# Minibinder design against an HTH araC/xylS-type domain-containing protein

Target sequence: MSGARPGGLGPWRLQIAQQALHPELPAGTAILAAARACGISRVHFSRMFKASMGMSPRRWHLQRRVLHAQRLLETTSASLTDIASQCGFCDQSHFTRVFRRVCHAPPGMWRKAASERLFPTHLEETA

Starting binder: MAELLKAFAKYVKDQTAIRYVVLGLGTGDPKYKEKALKALYEYKEKNPDVNNEFVDRLIKELEQ

Structure prediction before any mutation:
């Protein structure tokens, strides 16, 4: 059973934590909710989560928010400002900086590249 | 709250229901509380012969 490591969260707490670390929430809100739901202090939660998952809850949650943003970029026409808000980022500027660091491309470029993979441009052009 | 969530997660396998209940209790946000209550009432309707004591207590916690 995953998550049964010494010093880590047990299976039910790990399940609850992953649900509480929802990608639509700001990190502080999500981590507080996770610790509360697990019935342990925030400090103990962070240590135990890292023991189970191999990374901090803040880093794990950030990855979840970026994945959520990628999906929104690929499946909707929502503005970058709206996507930043829907993924718990304080503003578009912060979202763009984080996204570029994690995904190695700006969000606008990500959307364009994904669109081209789904609807590739034909090389039929001649002037 | 932790013991109620433990019982709910043990017997209920609907991950969406678990998520809304966790978020409603963990954040106190009315949006998640509303979704959690809907999920809990739906669970009771689908499981009329199951022990619903922990569900009733979760509903009470959420309605505060």
């Amino acid at each position: 059973m995953s998550g049964a490591r010494p010093g880590g969260l047990g299976p039910w707490r790990l399940q609850i934590a992953q649900q509480a670390l929802h990608p639509e929430l700001p990190a502080g809100t999500a981590i507080l909710a996770a610790a509360r739901a697990c019935g342990i202090s925030r400090v103990h939660f962070s240590r135990m989560f890292k023991a189970s998952m191999g990374m901090s809850p803040r880093r794990w949650h950030l990855q979840r928010r970026v994945l959520h943003a990628q999906r929104l970029l690929e499946t909707t026409s929502a503005s970058l400002t709206d996507i930043a808000s829907q993924c718990g980022f304080c503003d578009q500027s912060h979202f763009t900086r984080v996204f570029r660091r994690v995904c190695h491309a700006p969000p606008g470029m990500w959307r364009k590249a994904a669109s081209e993979r789904l609807f590739p441009t034909h090389l039929e052009e001649t002037a | 709250m932790a013991e109620l969530l433990k019982a709910f997660a043990k017997y209920v396998k609907d991950q969406t229901a678990i998520r809304y209940v966790v978020l409603g209790l963990g954040t106190g946000d009315p949006k998640y509380k509303e979704k959690a209550l809907k999920a809990l009432y739906e669970y009771k309707e689908k499981n009329p012969d199951v022990n619903n004591e922990f569900v009733d207590r979760l509903i009470k916690e959420l309605e505060q």

Every structure and binding outcome here comes from computation, not measurement.

## Around the target's His22–Leu25 loop

The first variant swaps binder Tyr32, which rests against target Leu25, to Arg. Predicted binding is about the same, so the starting binder remains the working design. Arg32 forms a salt bridge with target Glu24, perhaps just making up for the lost packing.

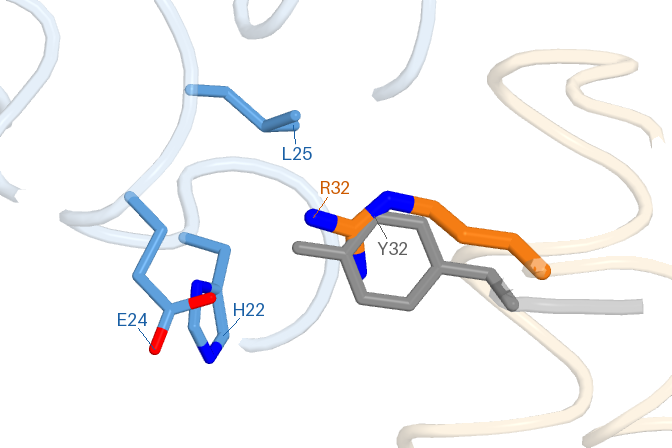
Tyr32 to Arg, with the old side chain in gray, the new one in orange, and target His22, Glu24 and Leu25 in blue. Only one of the repeated predictions is pictured each time, with dashes for its possible hydrogen bonds; the text counts only contacts that most of the models share.

Next come Met1 to Asp and Arg19 to Thr. Met1 lies against target Arg36, and Arg19 against target Gln19 and His22. The modelled interaction gets much weaker. The binder can no longer be placed reliably, leaving its contacts unknown and neither swap singled out.

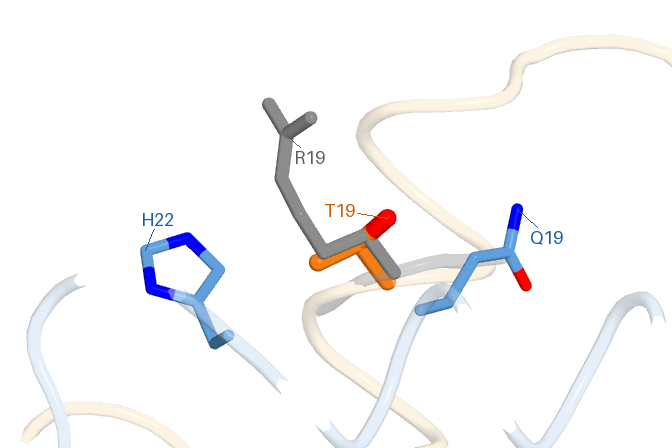
Arg19 to Thr, beside target Gln19 and His22.

Gly26 to Ala adds a methyl group in binder helix 2, where the backbone hydrogen-bonds to target Arg36. The swap is expected to help and enters the working design. Ala26 keeps that bond and packs against target Ala33, probably filling a small gap while steadying the helix. Elsewhere, binder Lys31 gains a salt bridge to target Glu24, while Met1 and Val22 lose their packing against target Arg36 and Gln19, respectively.

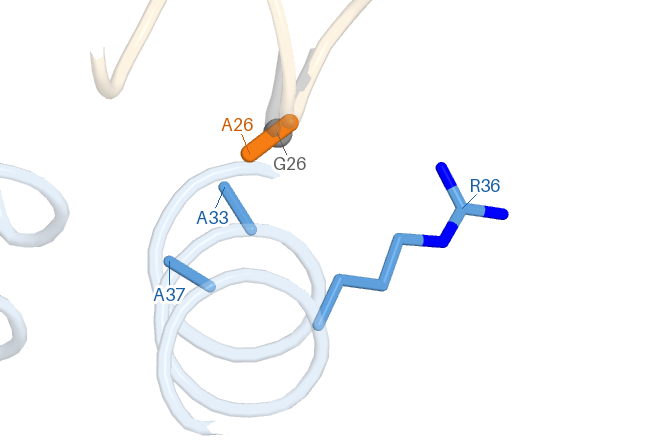
Gly26 to Ala, with target Ala33, Arg36 and Ala37.

## The target's Trp12–Ala20 face and its neighbors

Lys6 to Arg and Phe8 to Leu both fall in binder helix 1. Lys6 leans on target Trp12, while Phe8 has no lasting target contact. This variant is predicted to bind more tightly and becomes the working design. Arg6 still meets Trp12 and Leu8 stays off the target, so the contacts show no clear cause. Arginine's flat, charged end may suit the indole ring, or Leu8 may act through the binder's fold.

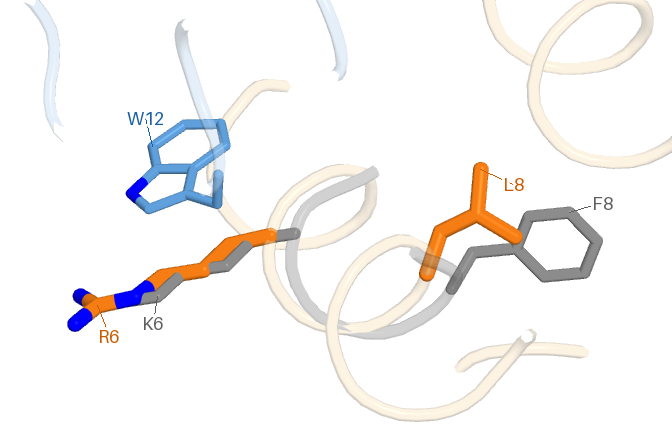
Lys6 to Arg and Phe8 to Leu, with target Trp12.

One variant combines Leu5 to Met, Ala9 to His, Arg19 to Ala and Tyr32 to Asn. In the working design, Leu5 sits against target Ile16 and Ala37, and Arg19 adds a hydrogen bond with target Gln19 to its packing. Ala9 and Tyr32 only graze the target. The combination is computed to be highly unfavorable. No trustworthy bound structure emerges, though His9 may crowd the target helix and Ala19 lacks arginine's reach.

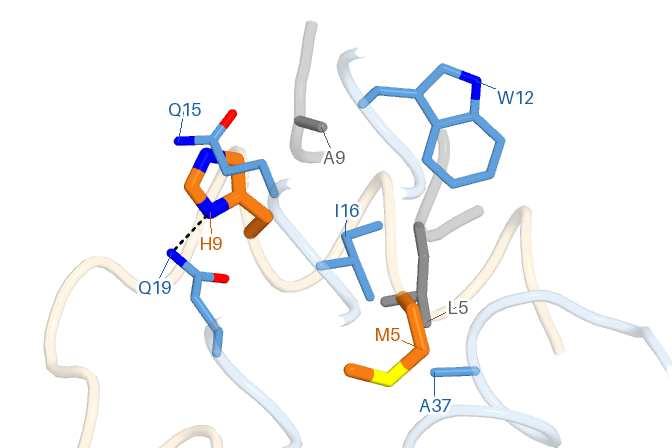
Leu5 to Met and Ala9 to His, facing target Trp12, Gln15, Ile16, Gln19 and Ala37.

Another makes the swaps Ala2 to Ile, Arg19 to Tyr, Leu23 to Phe and Tyr32 to Glu. Ala2 and Tyr32 make only glancing contact, whereas Arg19 engages target Gln19 and His22, and Leu23 covers target Ala20 and His22. It is a far poorer predicted binder. Its placement is uncertain, but two new aromatic rings near His22 could be hard to accommodate.

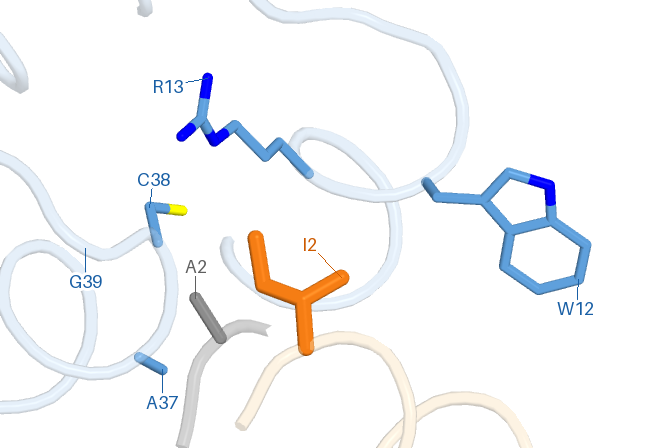
Ala2 to Ile, near target Trp12, Arg13, Ala37, Cys38 and Gly39.

Arg6 to Gln, Gln15 to Lys, Arg19 to Leu and Tyr32 to His come together. Arg6 rests on target Trp12, and Tyr32 skims the target loop. Binder Gln15 hydrogen-bonds to the target's own Gln15 and to Gln19, which Arg19 also bonds. These swaps are expected to hurt badly. The model finds no dependable arrangement, possibly because the hydrogen bonds around Gln19 are disrupted.

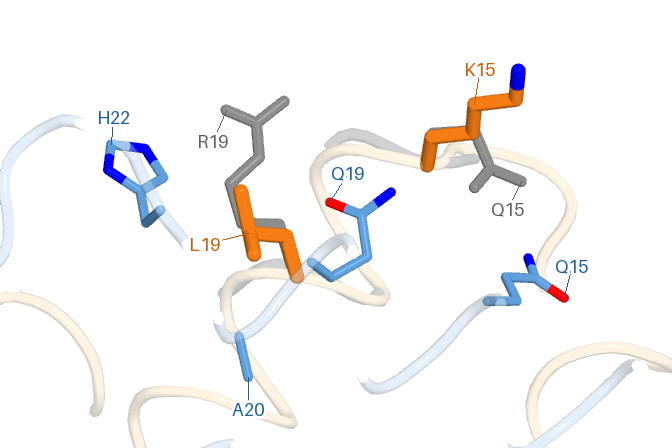
Arg19 to Leu and Gln15 to Lys, overlaid on the earlier design's pose, with target Gln15, Gln19, Ala20 and His22.

The next variant carries Met1 to Gln, Ala2 to Trp, Arg6 to Met and Leu23 to Val. Met1 and Ala2 brush the area around target Ala37, Arg6 meets target Trp12, and Leu23 meets target Ala20 and His22. It is predicted to bind much more weakly. Its contacts cannot be assigned, although Trp2 may be too bulky and Val23 too short.

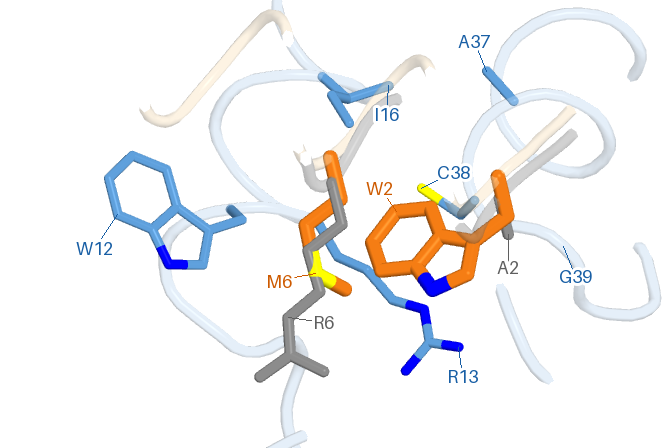
Ala2 to Trp and Arg6 to Met, with target residues including Trp12, Ile16 and Ala37.

## The Leu25 edge and positions outside the interface

Lys10 to Glu, Asp29 to Met, Ala36 to Gly and Phe54 to Leu change four binder residues with no persistent target contact. The modelled interaction gets stronger, and all four swaps join the working design. Only Met29, in a binder loop, reaches the target, settling against Leu25. This hydrophobic contact is a plausible cause, but the other swaps may contribute.

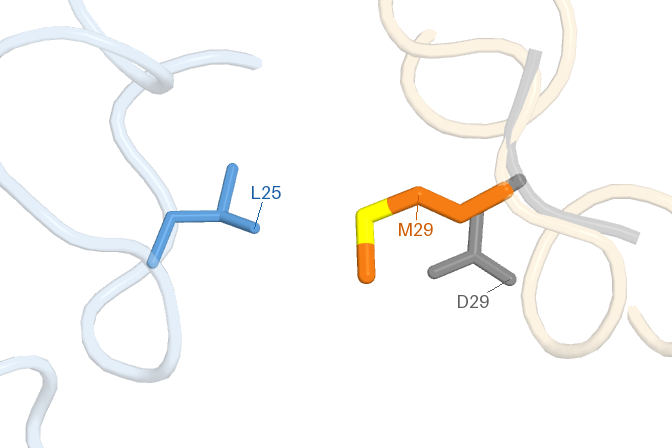
Asp29 to Met, beside target Leu25.

Glu63 to Lys reverses a charge in binder helix 4, away from the target. The swap is computed to be roughly neutral and is not kept. Lys63 also stays clear of the target. The hydrogen bond between binder Gln15 and target Gln15 drops out, apparently at little cost.

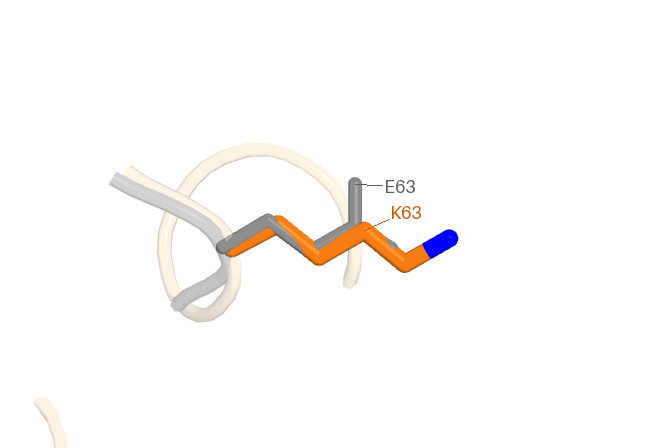
Glu63 to Lys, with no target residue near enough to draw.

## The Ile16–Ala20 center and its rim

Val22 to Leu, Leu23 to Ile, Ala26 to Arg and Tyr32 to Trp form one variant. Val22 nestles against target Ile16, Gln19 and Ala20, Leu23 against target Ala20 and His22, and Ala26 against target Ala33. Tyr32 now hydrogen-bonds to target Glu24. The result is a much poorer predicted binder. The complex is too uncertain to read, but larger side chains at 22 and 26 could push helix 2 away from the target.

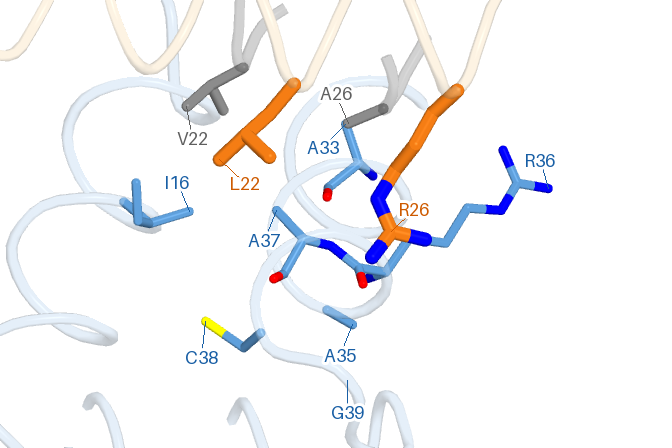
Ala26 to Arg and Val22 to Leu, overlaid on the earlier design's pose, with target residues including Ile16, Ala33 and Arg36.

Met1 to Leu, Arg6 to Ser, Arg19 to Glu and Lys31 to Asn follow. On the target, Met1 grazes Ala37, Arg6 contacts Trp12, Arg19 holds Gln19 and His22, and Lys31 pairs with Glu24. Together the swaps are computed to be very unfavorable. Leu1 now meets target Arg36, Ser6 still touches Trp12, and Glu19 packs against and hydrogen-bonds to His22. However, position 19 lets go of Gln19 and the Glu24 salt bridge disappears, losses that probably outweigh the gains.

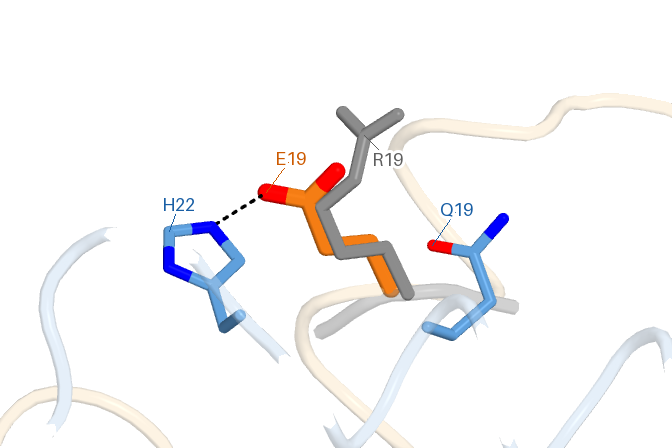
Arg19 to Glu, with target Gln19 and His22.

Ala9 to Gly is paired with Gln15 to Pro. Ala9 lightly touches target Trp12, Gln15 and Ile16, while binder Gln15 bonds to target Gln15 and Gln19. The pair is expected to hurt considerably. Gly9 has no steady contact and Pro15 merely packs against Gln19, although binder Arg19 gains a hydrogen bond to that residue's backbone. Lost side-chain bonds may matter, and both glycine and proline can unsettle helices.

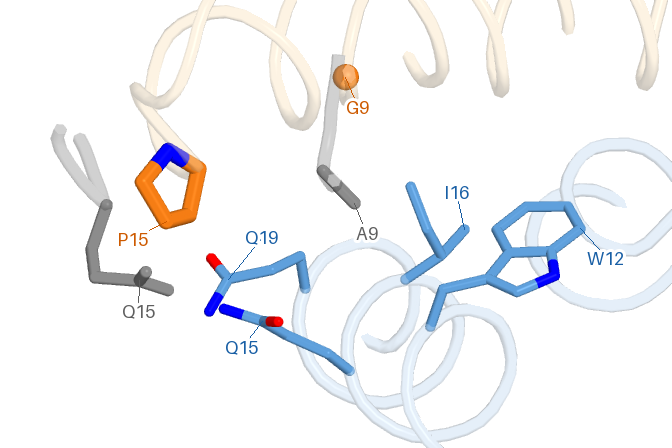
Gln15 to Pro and Ala9 to Gly, with target Trp12, Gln15, Ile16 and Gln19.

Leu5 to Ile and Val22 to Tyr alter the two binder residues that pack against target Ile16. Leu5 also meets target Ala37, and Val22 target Gln19 and Ala20. The modelled interaction weakens sharply. No reliable binding mode is found. Tyrosine may not fit valine's space, and isoleucine's branch near the backbone may also disturb the packing.

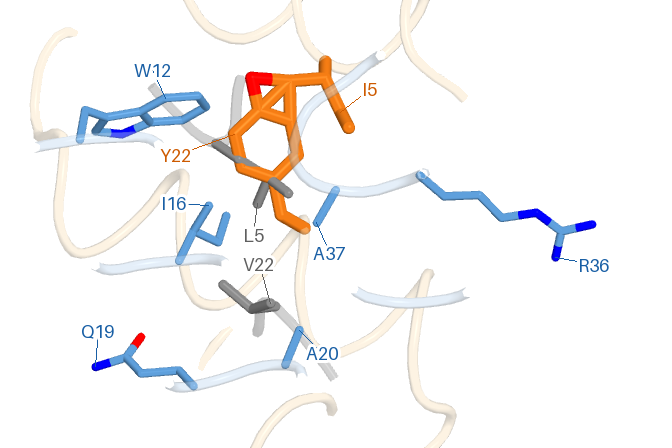
Val22 to Tyr and Leu5 to Ile, with target residues including Ile16, Gln19, Ala20 and Ala37.

Another variant brings Ala2 to Gly, Gln15 to Glu, Arg19 to Leu and Met29 to Ile. Ala2 sits at the fringe of the interface, binder Gln15 and Arg19 both bond to target Gln19, and Met29 rests on target Leu25. It is predicted to bind far more weakly. Leu19 still lies against Gln19, but Gly2, Glu15 and Ile29 only skim the target, and binder Leu5 loses target Ile16. Missing hydrogen bonds and looser packing probably both count.

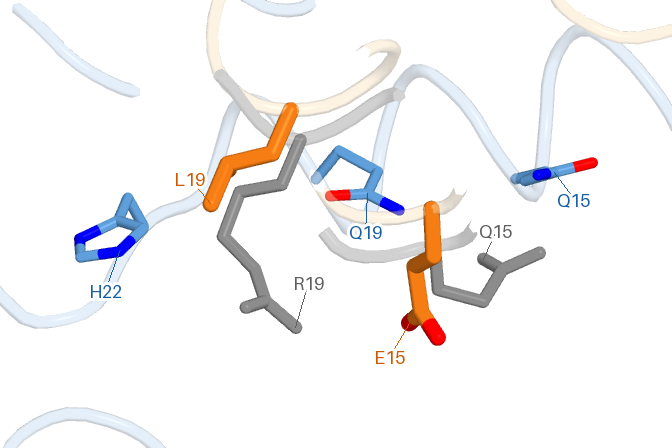
Arg19 to Leu and Gln15 to Glu, facing target Gln15, Gln19 and His22.

Ala9 to Gly, on its own, removes a methyl group that brushes target Trp12, Gln15 and Ile16. This swap is computed to be strongly unfavorable. Gly9 makes no lasting contact, but such light contacts hardly explain so large a loss, and a less stable helix 1 may be the cause. This swap could also account for the result of its pairing with Pro15, so the proline's own effect remains unknown.

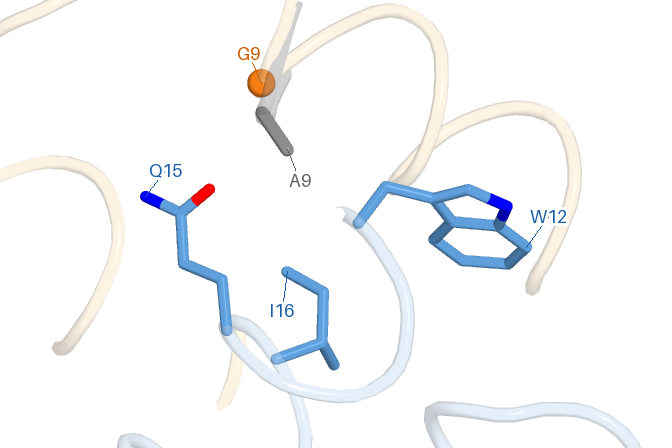
Ala9 to Gly, near target Trp12, Gln15 and Ile16.

## The whole interface

The best design carries Lys6 to Arg, Phe8 to Leu, Lys10 to Glu, Gly26 to Ala, Asp29 to Met, Ala36 to Gly and Phe54 to Leu. It is a far better predicted binder than the start, and its interface is modelled with confidence.

Final binder: MAELLRALAEYVKDQTAIRYVVLGLATGMPKYKEKGLKALYEYKEKNPDVNNELVDRLIKELEQ

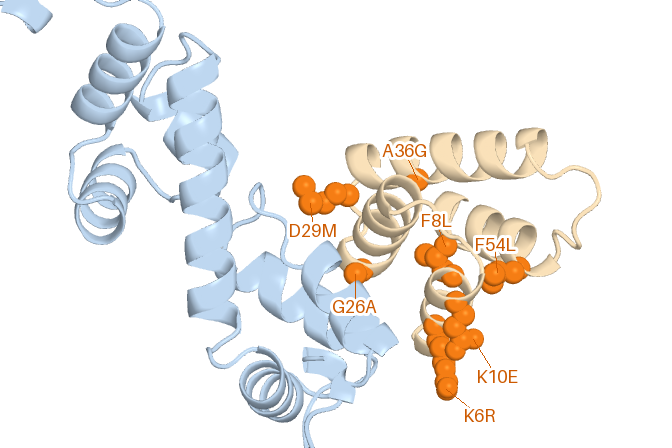
The final complex, with the target in pale blue, the binder in pale orange, and side chains that differ from the start as orange spheres.

The predictions favor a closely fitted hydrophobic center: binder Leu5, Val22 and Leu23 over target Ile16, Ala20 and Ala37, and a small Ala26 against target Ala33. Alanine is preferred to glycine at both 9 and 26, each shown by a single swap.

Around that center, the evidence comes mostly from combined swaps. It favors arginine at 6 against target Trp12, hydrogen-bonding Gln15 and Arg19 at target Gln19, positive Lys31 by target Glu24, and a long hydrophobic Met29 reaching target Leu25. Tyr32 also bonds to Glu24, though arginine does about as well in the starting binder.

The predictions argue against glycine at 9 and, less directly, against larger side chains at 22 and 26. They also favor keeping Arg19: every variant that replaces it is a much poorer predicted binder, although none changes it alone.